The starting design is a 73-residue minibinder that lays two helices and their connecting loop against a maleylpyruvate isomerase family mycothiol-dependent enzyme from an Actinomycetes bacterium. Every structure and binding effect described here, however believable, is computed rather than measured.

Target sequence: MDTATYVMHVRNGGAAFADAVRGRFEIPVPSCPEWTVADLVAHTGRVHHTVAARVGAGTTDASAVTLAVPPAVDELQAWFESGVAELAATLAAADPAQPAWSWSGDLTAGFWQRRMAQETAVHRWDAENAIGLARPIDPELAADGVDELLMVFLPFDASNLTGEGQSIVFEPTDDDARWTVRITADGSKASRGAEVSPAATVRGTASELDLLLWGRRTLPDLDVEGDPGVAEGFLGALDLT

Starting binder: VDLKDSSLKNSADRRLLRKARLQMFKMFDFSDFSEDSQEAVKLFEKIVDSYKAKNADAFHELRKEFEDLIAAM

The predicted pose of the binder on its target:
């Protein structure tokens, strides 16, 4: 996806998040059970303000930016809304190749353009789910989110499941992208594309697959062909949240 | 656990660096920000620098400090 599309999702996802949380700060967030809506707003706004500063600084020096601090609860709504606007403007102005510090080793603004669109989309879903009005994540954005988890985050997972070479295909019903996870003695590795005759194929909308991988949905919510135990073993070993 | 195989030493250190990156992601996306969080960023950067410099003693010492800080958060 390009920068303009990521920025559009930050703006629209941030606006939808802001609408869902208005006047509802005391409600629990079922998908993040230790949080109230106020905690979700404070967290997401802190991430937005901090990333806006990191991309705006245009340097790989981590010390150039300090982490943002949320205001008092009565300022929290307006502060969140300003953070969305500042982040979207900063990401739109940034060349994806320009320097920006991150923990990931990808020290570019492009990393943050993608990461912020994905962070905002999942937390928008969390906010809407808290009020019983969750809408799916956009199919193209959600497919990009599945790709991000499998290709960027899975390699960092220290608790990688080991196995005998079994494979899982993730197959969206509303997007052409496919992924294969192979579980070997050396751990789990993902690749783009579907292999023929996997041990399991997990099917759903791109939104359902993205939310499954981020622990917001469970495998019974989706259609599984083959051995669901292989898919459950992989999902149970993920330690990303 | 004592991992003494020198043929896997850089592989083991690469896995420990990857773990630190994931711990930073989790802190960034799922924890309350505090003075400890800003100290964790500083320690993480020292871990990265020691890894790039192939300074194994510093890398393992900074990893221990980082693990203790994350555990206390």
């Amino acid at each position: 996806m390009d920068t303009a599309t990521y920025v559009m999702h930050v703006r629209n996802g941030g606006a939808a998040f802001a609408d869902a949380v208005r006047g509802r700060f005391e409600i629990p967030v079922p998908s993040c059970p230790e949080w109230t809506v106020a905690d979700l707003v404070a967290h997401t706004g802190r991430v937005h303000h901090t990333v806006a500063a990191r991309v705006g600084a245009g340097t790989t020096d981590a010390s150039a930016v300090t982490l943002a601090v949320p205001p008092a609860v009565d300022e929290l709504q307006a502060w969140f809304e300003s953070g969305v606007a500042e982040l979207a403007a900063t990401l739109a102005a940034a060349d994806p190749a320009q320097p920006a510090w991150s923990w990931s080793g990808d020290l570019t603004a492009g990393f943050w353009q993608r990461r912020m669109a994905q962070e905002t989309a999942v937390h928008r879903w969390d906010a809407e789910n808290a009020i019983g009005l969750a809408r799916p994540i956009d199919p193209e954005l959600a497919a990009d989110g599945v790709d991000e988890l499998l290709m960027v985050f899975l390699p960092f997972d220290a608790s990688n499941l080991t196995g005998e070479g079994q494979s899982i295909v993730f197959e969206p019903t509303d997007d052409d992208a496919r992924w294969t996870v192979r579980i070997t003695a050396d751990g789990s590795k993902a690749s783009r594309g579907a292999e023929v005759s996997p041990a399991a194929t997990v099917r759903g909308t791109a939104s359902e697959l993205d939310l499954l991988l981020w622990g917001r949905r469970t495998l019974p919510d989706l259609d599984v062909e083959g051995d669901p135990g292989v898919a459950e073993g992989f999902l149970g070993a993920l330690d990303l949240t | 656990v004592d991992l003494k195989d020198s043929s896997l030493k850089n592989s083991a250190d690469r896995r420990l660096l990857r773990k630190a990156r994931l711990q930073m992601f989790k802190m960034f996306d799922f924890s309350d920000f505090s003075e400890d969080s800003q100290e964790a960023v500083k320690l993480f950067e020292k871990i990265v620098d020691s890894y790039k410099a192939k300074n194994a003693d510093a890398f393992h010492e900074l990893r221990k400090e980082f693990e203790d800080l994350i555990a206390a958060m």

The binder's first helix makes most of the contacts. Its Phe25 sits against the target's Trp103, Phe153 and Trp214, and its Phe28 against Val47, Thr50, Val51 and Trp112. The loop passes the target's Arg46 and Leu67, and the second helix reaches Trp101. Each step makes two substitutions in the current lead, the best design so far, and is compared with it.

## Step 1: positions 22 and 33

Glutamine goes in place of Leu22, a first-helix residue resting on the target's Phe156 and Leu240. Aspartate goes in place of Phe33, which lies in the loop against the target's Arg46 and Leu67.

Predicted binding is sharply reduced, and the starting design stays. The model finds no reliable placement for the variant. Both substitutions make a greasy contact polar, so either could be responsible.

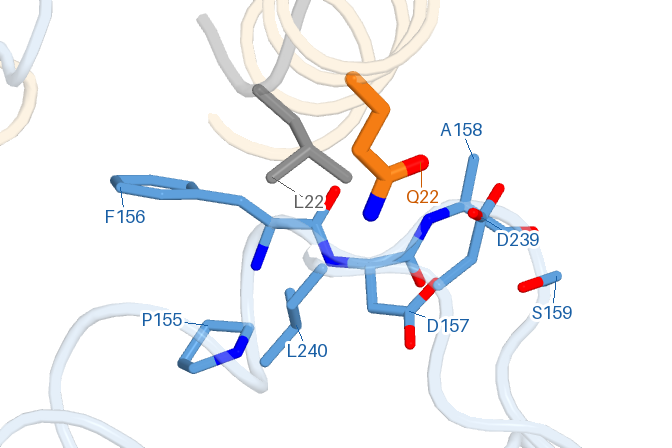
Glutamine in place of Leu22 near the target's Phe156 and Leu240, with the variant overlaid on the earlier pose (old side chain gray, new one orange, target blue). Dashes in these pictures mark polar contacts in a single prediction; the description keeps to bonds found in a majority of the models.

## Step 2: positions 33 and 38

Here proline stands in place of Phe33, and asparagine in place of Gln38, which touches the target's Thr66 and Leu67 from the second helix.

The pair is predicted to be helpful and becomes the current lead. Pro33 keeps the contacts with Arg46 and Leu67, while Asn38 retains only Thr66. The binder's Asp29 now also leans on the target's His43, and its Phe30 on Trp35. Proline may stiffen the loop while still offering a nonpolar surface, though its share of the gain is unknown.

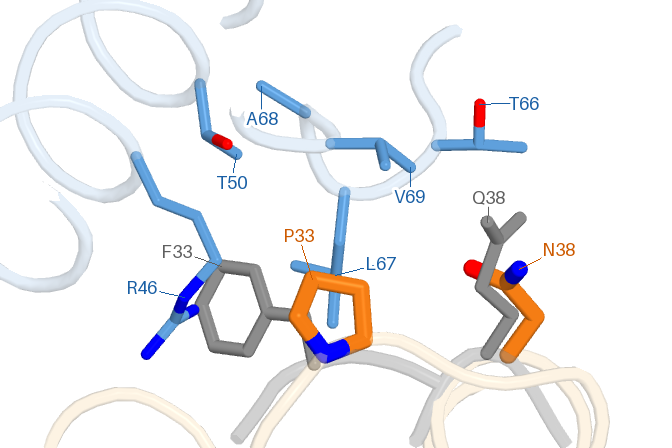
Proline in place of Phe33 and asparagine in place of Gln38, beside the target's Arg46, Thr66 and Leu67.

## Step 3: positions 29 and 30

At the end of the first helix, glutamine goes in place of Asp29, which touches the target's His43 and sits near its negatively charged Glu119. Tyrosine goes in place of Phe30, against the target's Trp35 and Thr241.

By the model, this variant is more likely to bind, and both substitutions are carried forward. Gln29 hydrogen-bonds to Glu119, and its backbone bonds to Arg46 as well as His43. Tyr30 keeps the same neighbors. Trading charge repulsion for a hydrogen bond is a plausible explanation, although tyrosine may contribute too.

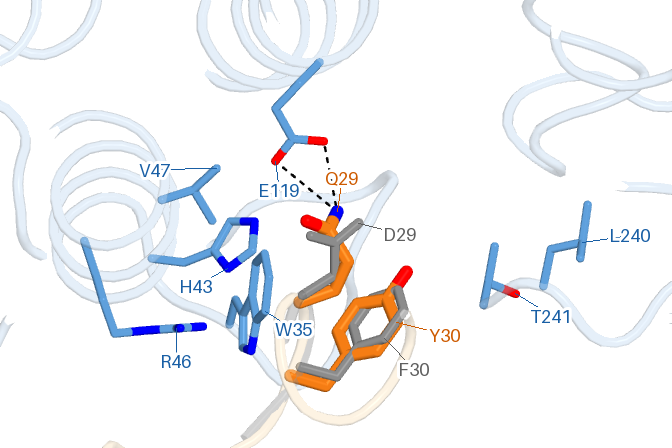
Glutamine in place of Asp29 and tyrosine in place of Phe30, with the target's Trp35, His43, Glu119 and Thr241.

## Step 4: positions 37 and 44

The second helix receives glutamate in place of Ser37, which only grazes the target's Leu67, and valine in place of Phe44, which rests on its Trp101 and Trp103.

This is predicted to be severely damaging and is dropped. No dependable pose emerges. Valine is probably too short to span both tryptophans, and the added charge may also cost something.

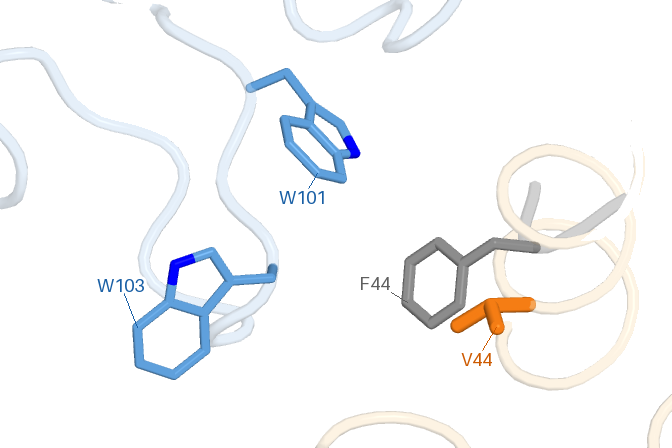
Valine in place of Phe44, by the target's Trp101 and Trp103.

## Step 5: positions 37 and 44 again

Now leucine goes in place of both Ser37, near the target's Leu67, and Phe44, on the two tryptophans.

The variant is much less likely to bind, by the model, so the current lead holds. Again the binder cannot be placed with confidence. Together the two steps suggest that position 44 needs an aromatic ring, but both also remove Ser37, whose small size could matter.

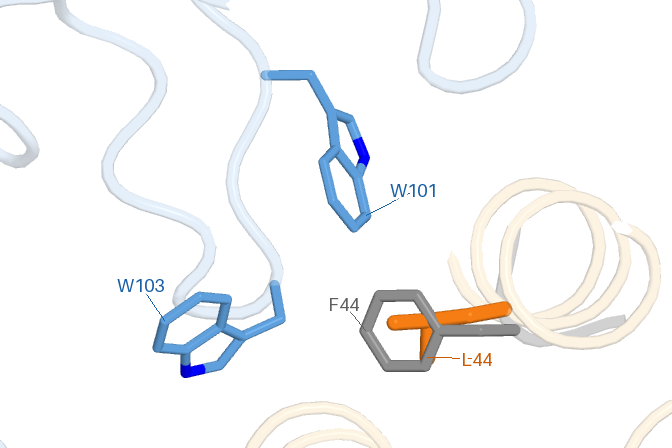
Leucine in place of Phe44, next to the target's Trp101 and Trp103.

## Step 6: positions 25 and 45

Methionine goes in place of Phe25, which nestles among the target's Trp103, Phe153 and Trp214. It also goes in place of Glu45, which touches the target's Ala62 and hydrogen-bonds to Trp101.

Predicted binding falls steeply, and neither is kept. The pose is uncertain. A flexible chain may fill the aromatic pocket less well than a flat ring, and methionine cannot reproduce glutamate's hydrogen bond.

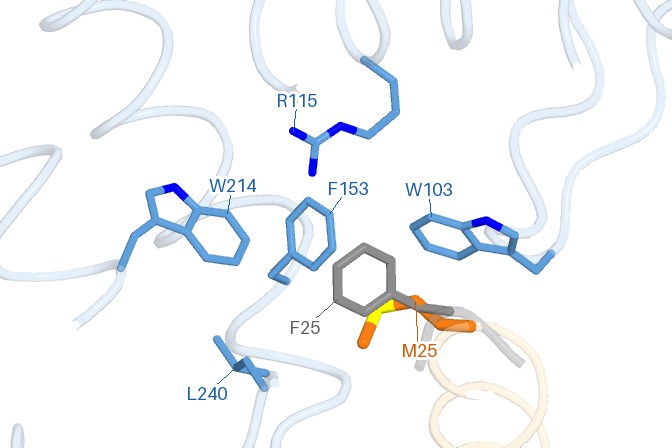
Methionine in place of Phe25, among the target's Trp103, Phe153 and Trp214.

## Step 7: positions 26 and 38

The binder's Lys26 forms a salt bridge with the target's Asp239, hydrogen-bonds to its backbone and lies along Leu240. This step puts tyrosine in place of Lys26 and aspartate in place of Asn38, which touches the target's Thr66.

The combination is predicted to be very harmful and is set aside. It yields no trustworthy complex. Losing the positive charge opposite Asp239 is a likely cause, though the new negative charge at 38 cannot be excluded.

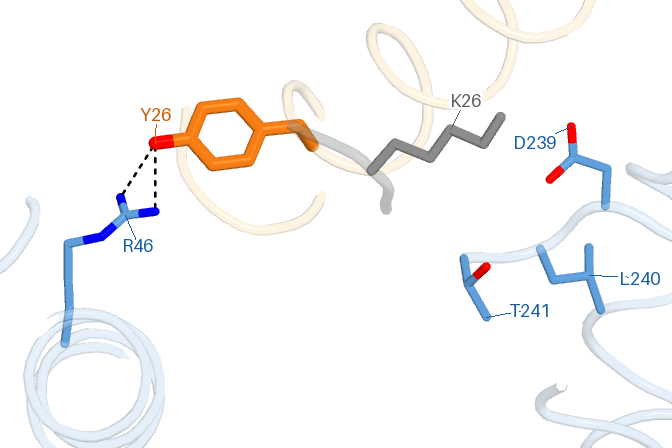
Tyrosine in place of Lys26, near the target's Asp239 and Leu240.

## Step 8: positions 22 and 25

Phenylalanine goes in place of Leu22, by now touching the target's Phe156 and Asp157, and tyrosine in place of Phe25 in the aromatic pocket.

The model makes binding far less likely, and the current lead stays. Phe22 lies against the target's Asp239 and Leu240 instead, while Tyr25 keeps Trp103 and Phe153 but loses Trp214. The binder's Met24 leaves Trp103, and Lys26 moves its backbone-directed hydrogen bond from Asp239 to Thr241. The extra bulk, or a hydroxyl in a nonpolar pocket, seems to shift the helix.

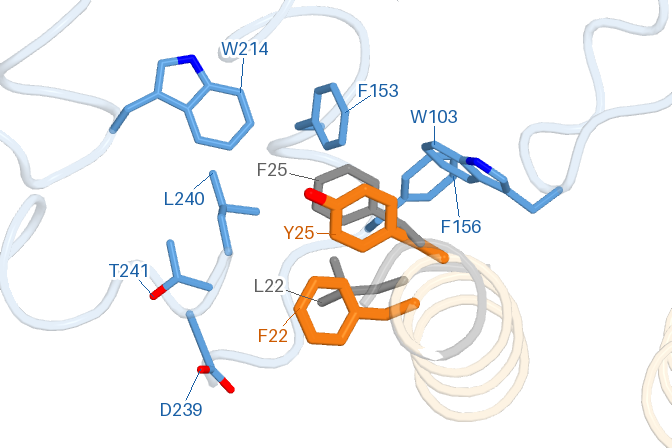
Tyrosine in place of Phe25 and phenylalanine in place of Leu22, with the target's Trp103, Phe153, Trp214 and Leu240.

## Step 9: positions 21 and 26

The binder's Arg21 hydrogen-bonds to the backbone of the target's Trp103 and touches Ser104 and Phe156. Tyrosine goes in place of both Arg21 and Lys26, the partner of the target's Asp239.

A large reduction in predicted binding rules this pair out. With no credible pose to inspect, one can only infer that rigid rings substitute poorly for long, positively charged hydrogen-bond donors.

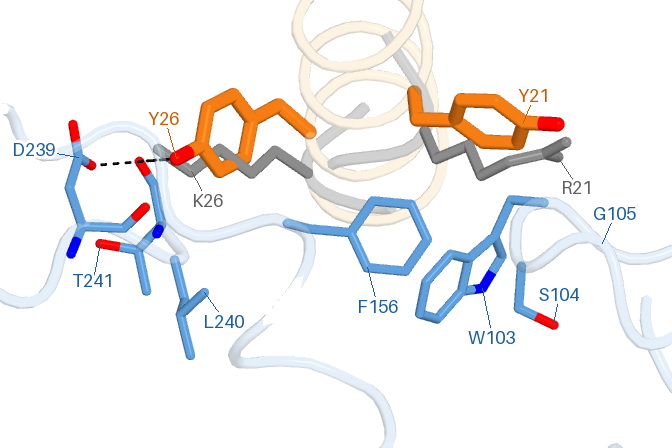
Tyrosine in place of Arg21 and Lys26, near the target's Trp103, Phe156 and Asp239.

## Step 10: positions 21 and 28

Leucine goes in place of Arg21, beside the target's Trp103, and tryptophan in place of Phe28, which is surrounded by the target's Val47, Thr50, Val51, Leu67 and Trp112.

These substitutions are predicted to be highly damaging and go no further. The model settles on no clear arrangement. Tryptophan may overfill the pocket, and leucine's side chain cannot hydrogen-bond to the Trp103 backbone.

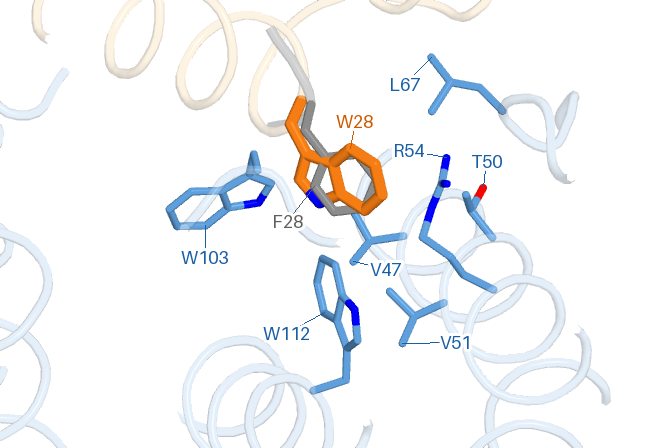
Tryptophan in place of Phe28, amid the target's Val47, Thr50, Val51 and Trp112.

## Step 11: positions 3 and 24

In the first helix, phenylalanine goes in place of Leu3, which has no consistent contact with the target, and of Met24, which leans on the target's Trp103.

Predicted binding is greatly reduced, leaving the current lead as it is. The binder's placement becomes unreliable. A ring at 24 might crowd Trp103, but the contacts do not reveal the cause.

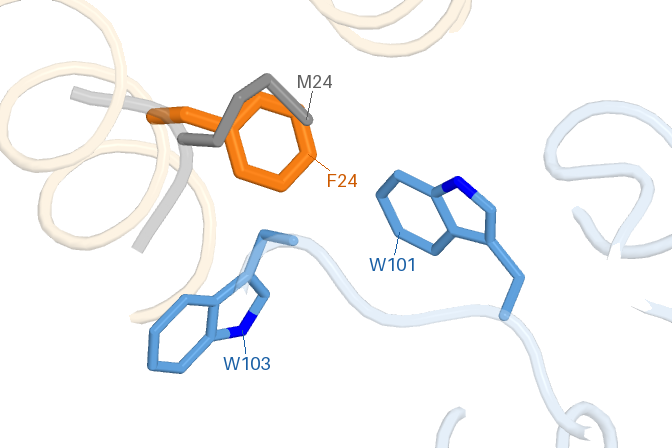
Phenylalanine in place of Met24, beside the target's Trp101 and Trp103.

## Step 12: positions 15 and 31

Lysine goes in place of Arg15, a first-helix residue that hydrogen-bonds to the backbone of the target's Asp186. Glutamine goes in place of the loop's Ser31, which just brushes the target's Arg46.

Predicted binding is essentially unchanged, and the pair is not adopted. Lys15 hardly reaches Asp186. The backbone of Gln31 gains a hydrogen bond to Arg46 as that of the binder's Gln29 loses one. These contacts may be peripheral, or the changes may cancel.

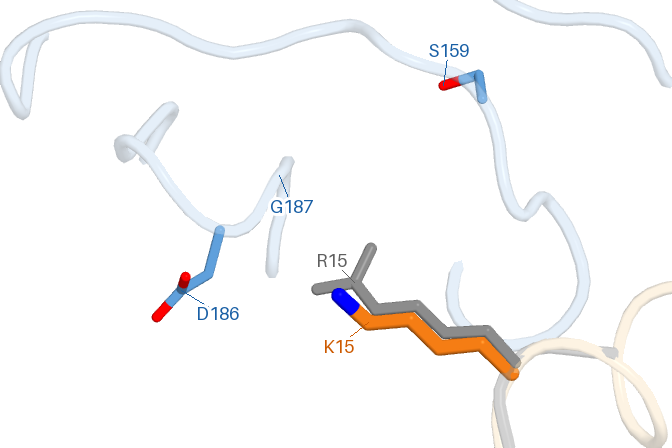
Lysine in place of Arg15, near the target's Asp186.

## Step 13: positions 33 and 41

This step puts phenylalanine in place of Pro33, which now touches the target's Arg46 and the stretch from Leu67 to Pro70. It also puts tryptophan in place of Val41, on the second helix against the target's Trp101.

The result is far less likely to bind, by the model, and is discarded. No convincing pose is found. The starting design accommodated Phe33, so crowding at 41 is the stronger suspect, though losing proline may add to it.

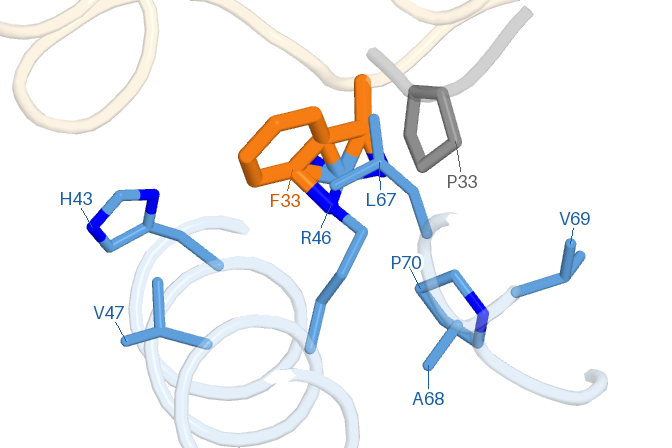
Phenylalanine in place of Pro33, by the target's Arg46 and Leu67 through Pro70.

## Step 14: positions 21 and 33

Methionine goes in place of Arg21, the hydrogen-bond donor to the target's Trp103 backbone, and aspartate in place of Pro33, against the target's Arg46 and Leu67 loop.

The pair is predicted to be harmful and is not kept. Met21 holds only Phe156, and Asp33 scarcely meets Arg46 despite their opposite charges. The binder's Phe28 and Gln29 lose their backbone bonds to Arg46. Asn38 gains a bond to the Leu67 backbone, apparently too little to offset the lost packing and hydrogen bonds.

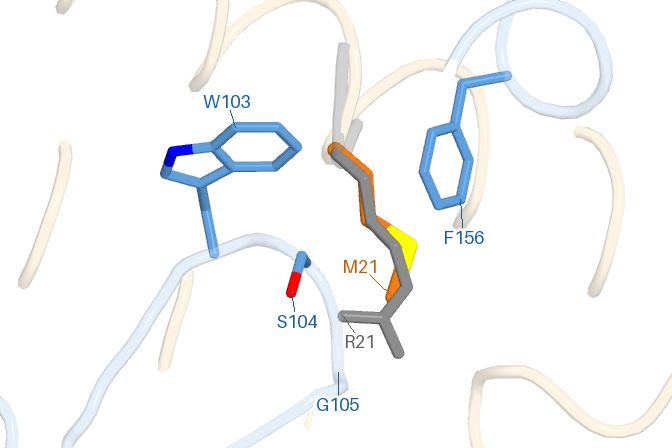
Methionine in place of Arg21, with the target's Trp103, Ser104 and Phe156.

## Step 15: positions 3 and 29

Asparagine goes in place of Leu3, which makes no regular target contact, and tyrosine in place of Gln29, which touches the target's His43 and hydrogen-bonds to Glu119.

Predicted binding is reduced, so the current lead remains. Asn3 likewise makes no lasting contact. Tyr29 keeps the backbone bonds and presses on His43, Val47 and Glu119, but the hydrogen bond to Glu119 is gone. That bond may be worth more than extra packing, unless Asn3 is unsettling the binder's own fold.

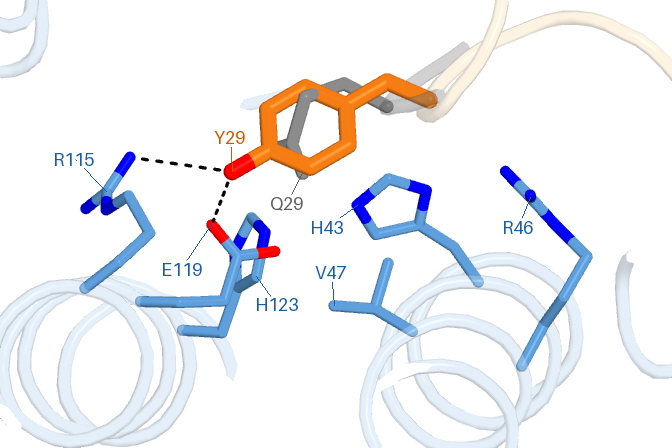
Tyrosine in place of Gln29, near the target's His43, Val47 and Glu119.

## Step 16: positions 24 and 26

Glutamine goes in place of Met24, on the target's Trp103, and serine in place of Lys26, opposite its Asp239.

The model predicts heavy damage, and both are dropped. The complex has no well-defined pose. Like tyrosine, serine cannot make the salt bridge, and glutamine is probably a poorer partner for the tryptophan ring.

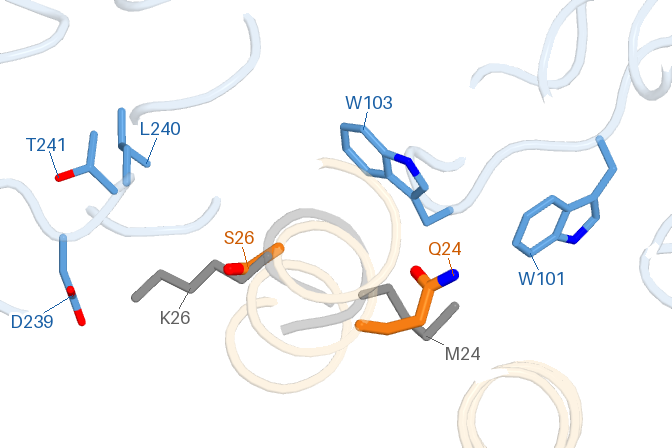
Serine in place of Lys26 and glutamine in place of Met24, overlaid on the earlier pose near the target's Asp239 and Trp103.

## Step 17: positions 18 and 45

Glutamine goes in place of Arg18, which rests on the target's Phe156 from the first helix. Serine goes in place of Glu45, which touches the target's Ala62 and both touches and hydrogen-bonds to Trp101.

This is predicted to be advantageous, and the variant becomes the current lead. Gln18 still meets Phe156, and Ser45 keeps the Trp101 hydrogen bond while giving up the packing. The binder's Met27 now touches the target's Leu67, and Asn38 bonds to that residue's backbone. Shorter, neutral side chains may let the helices settle closer, though neither substitution is tested alone.

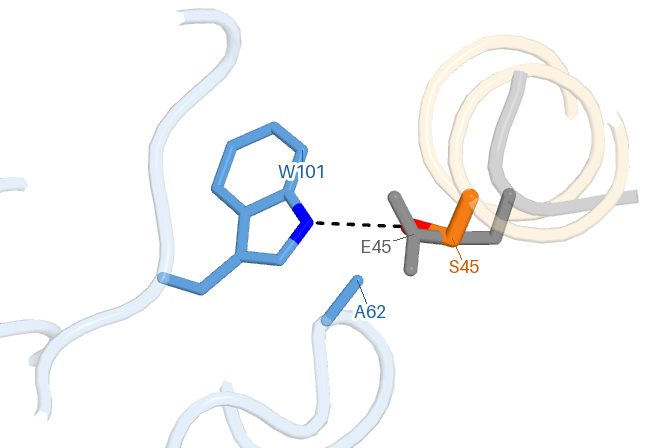
Serine in place of Glu45, beside the target's Ala62 and Trp101.

## The resulting design

The best design overall comes from step 17 and carries Gln18, Gln29, Tyr30, Pro33, Asn38 and Ser45. Its predicted binding is greatly improved over the start, and its interface is modelled with confidence.

Final binder: VDLKDSSLKNSADRRLLQKARLQMFKMFQYSDPSEDSNEAVKLFSKIVDSYKAKNADAFHELRKEFEDLIAAM

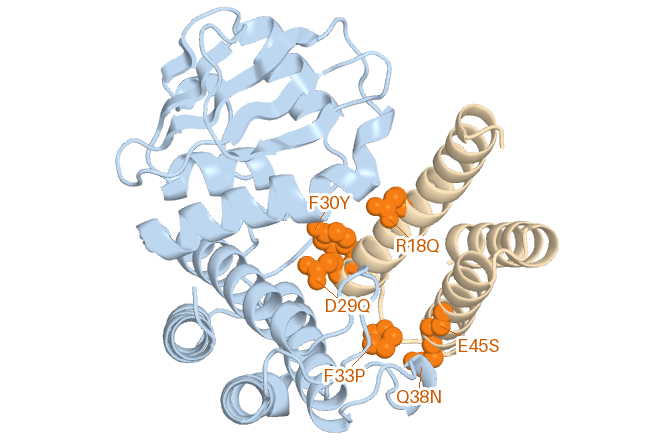
The whole final complex, with the target pale blue, the binder pale orange and the side chains that differ from the start as orange spheres.

## What this target wants

Because the substitutions came in pairs, preferences at single positions are inferences. The predictions favor keeping three binder phenylalanines: Phe25 among the target's Trp103, Phe153 and Trp214, Phe28 beside Val47 and Trp112, and Phe44 across Trp101 and Trp103. Around them, they favor modest nonpolar side chains such as Leu22, Met24 and Val41. Two positive residues also appear important, Arg21 reaching the target's Trp103 backbone and Lys26 pairing with Asp239.

The predicted gains come around this core. They favor a neutral hydrogen-bonding side chain at 29 facing the target's Glu119, proline at 33 and a small polar residue at 45 that still bonds to Trp101, accompanied by Tyr30, Asn38 and Gln18 respectively. They argue against enlarging the core residues, removing the aromatic rings, giving up the charge at 21 or 26, or placing aspartate at 29 or 33.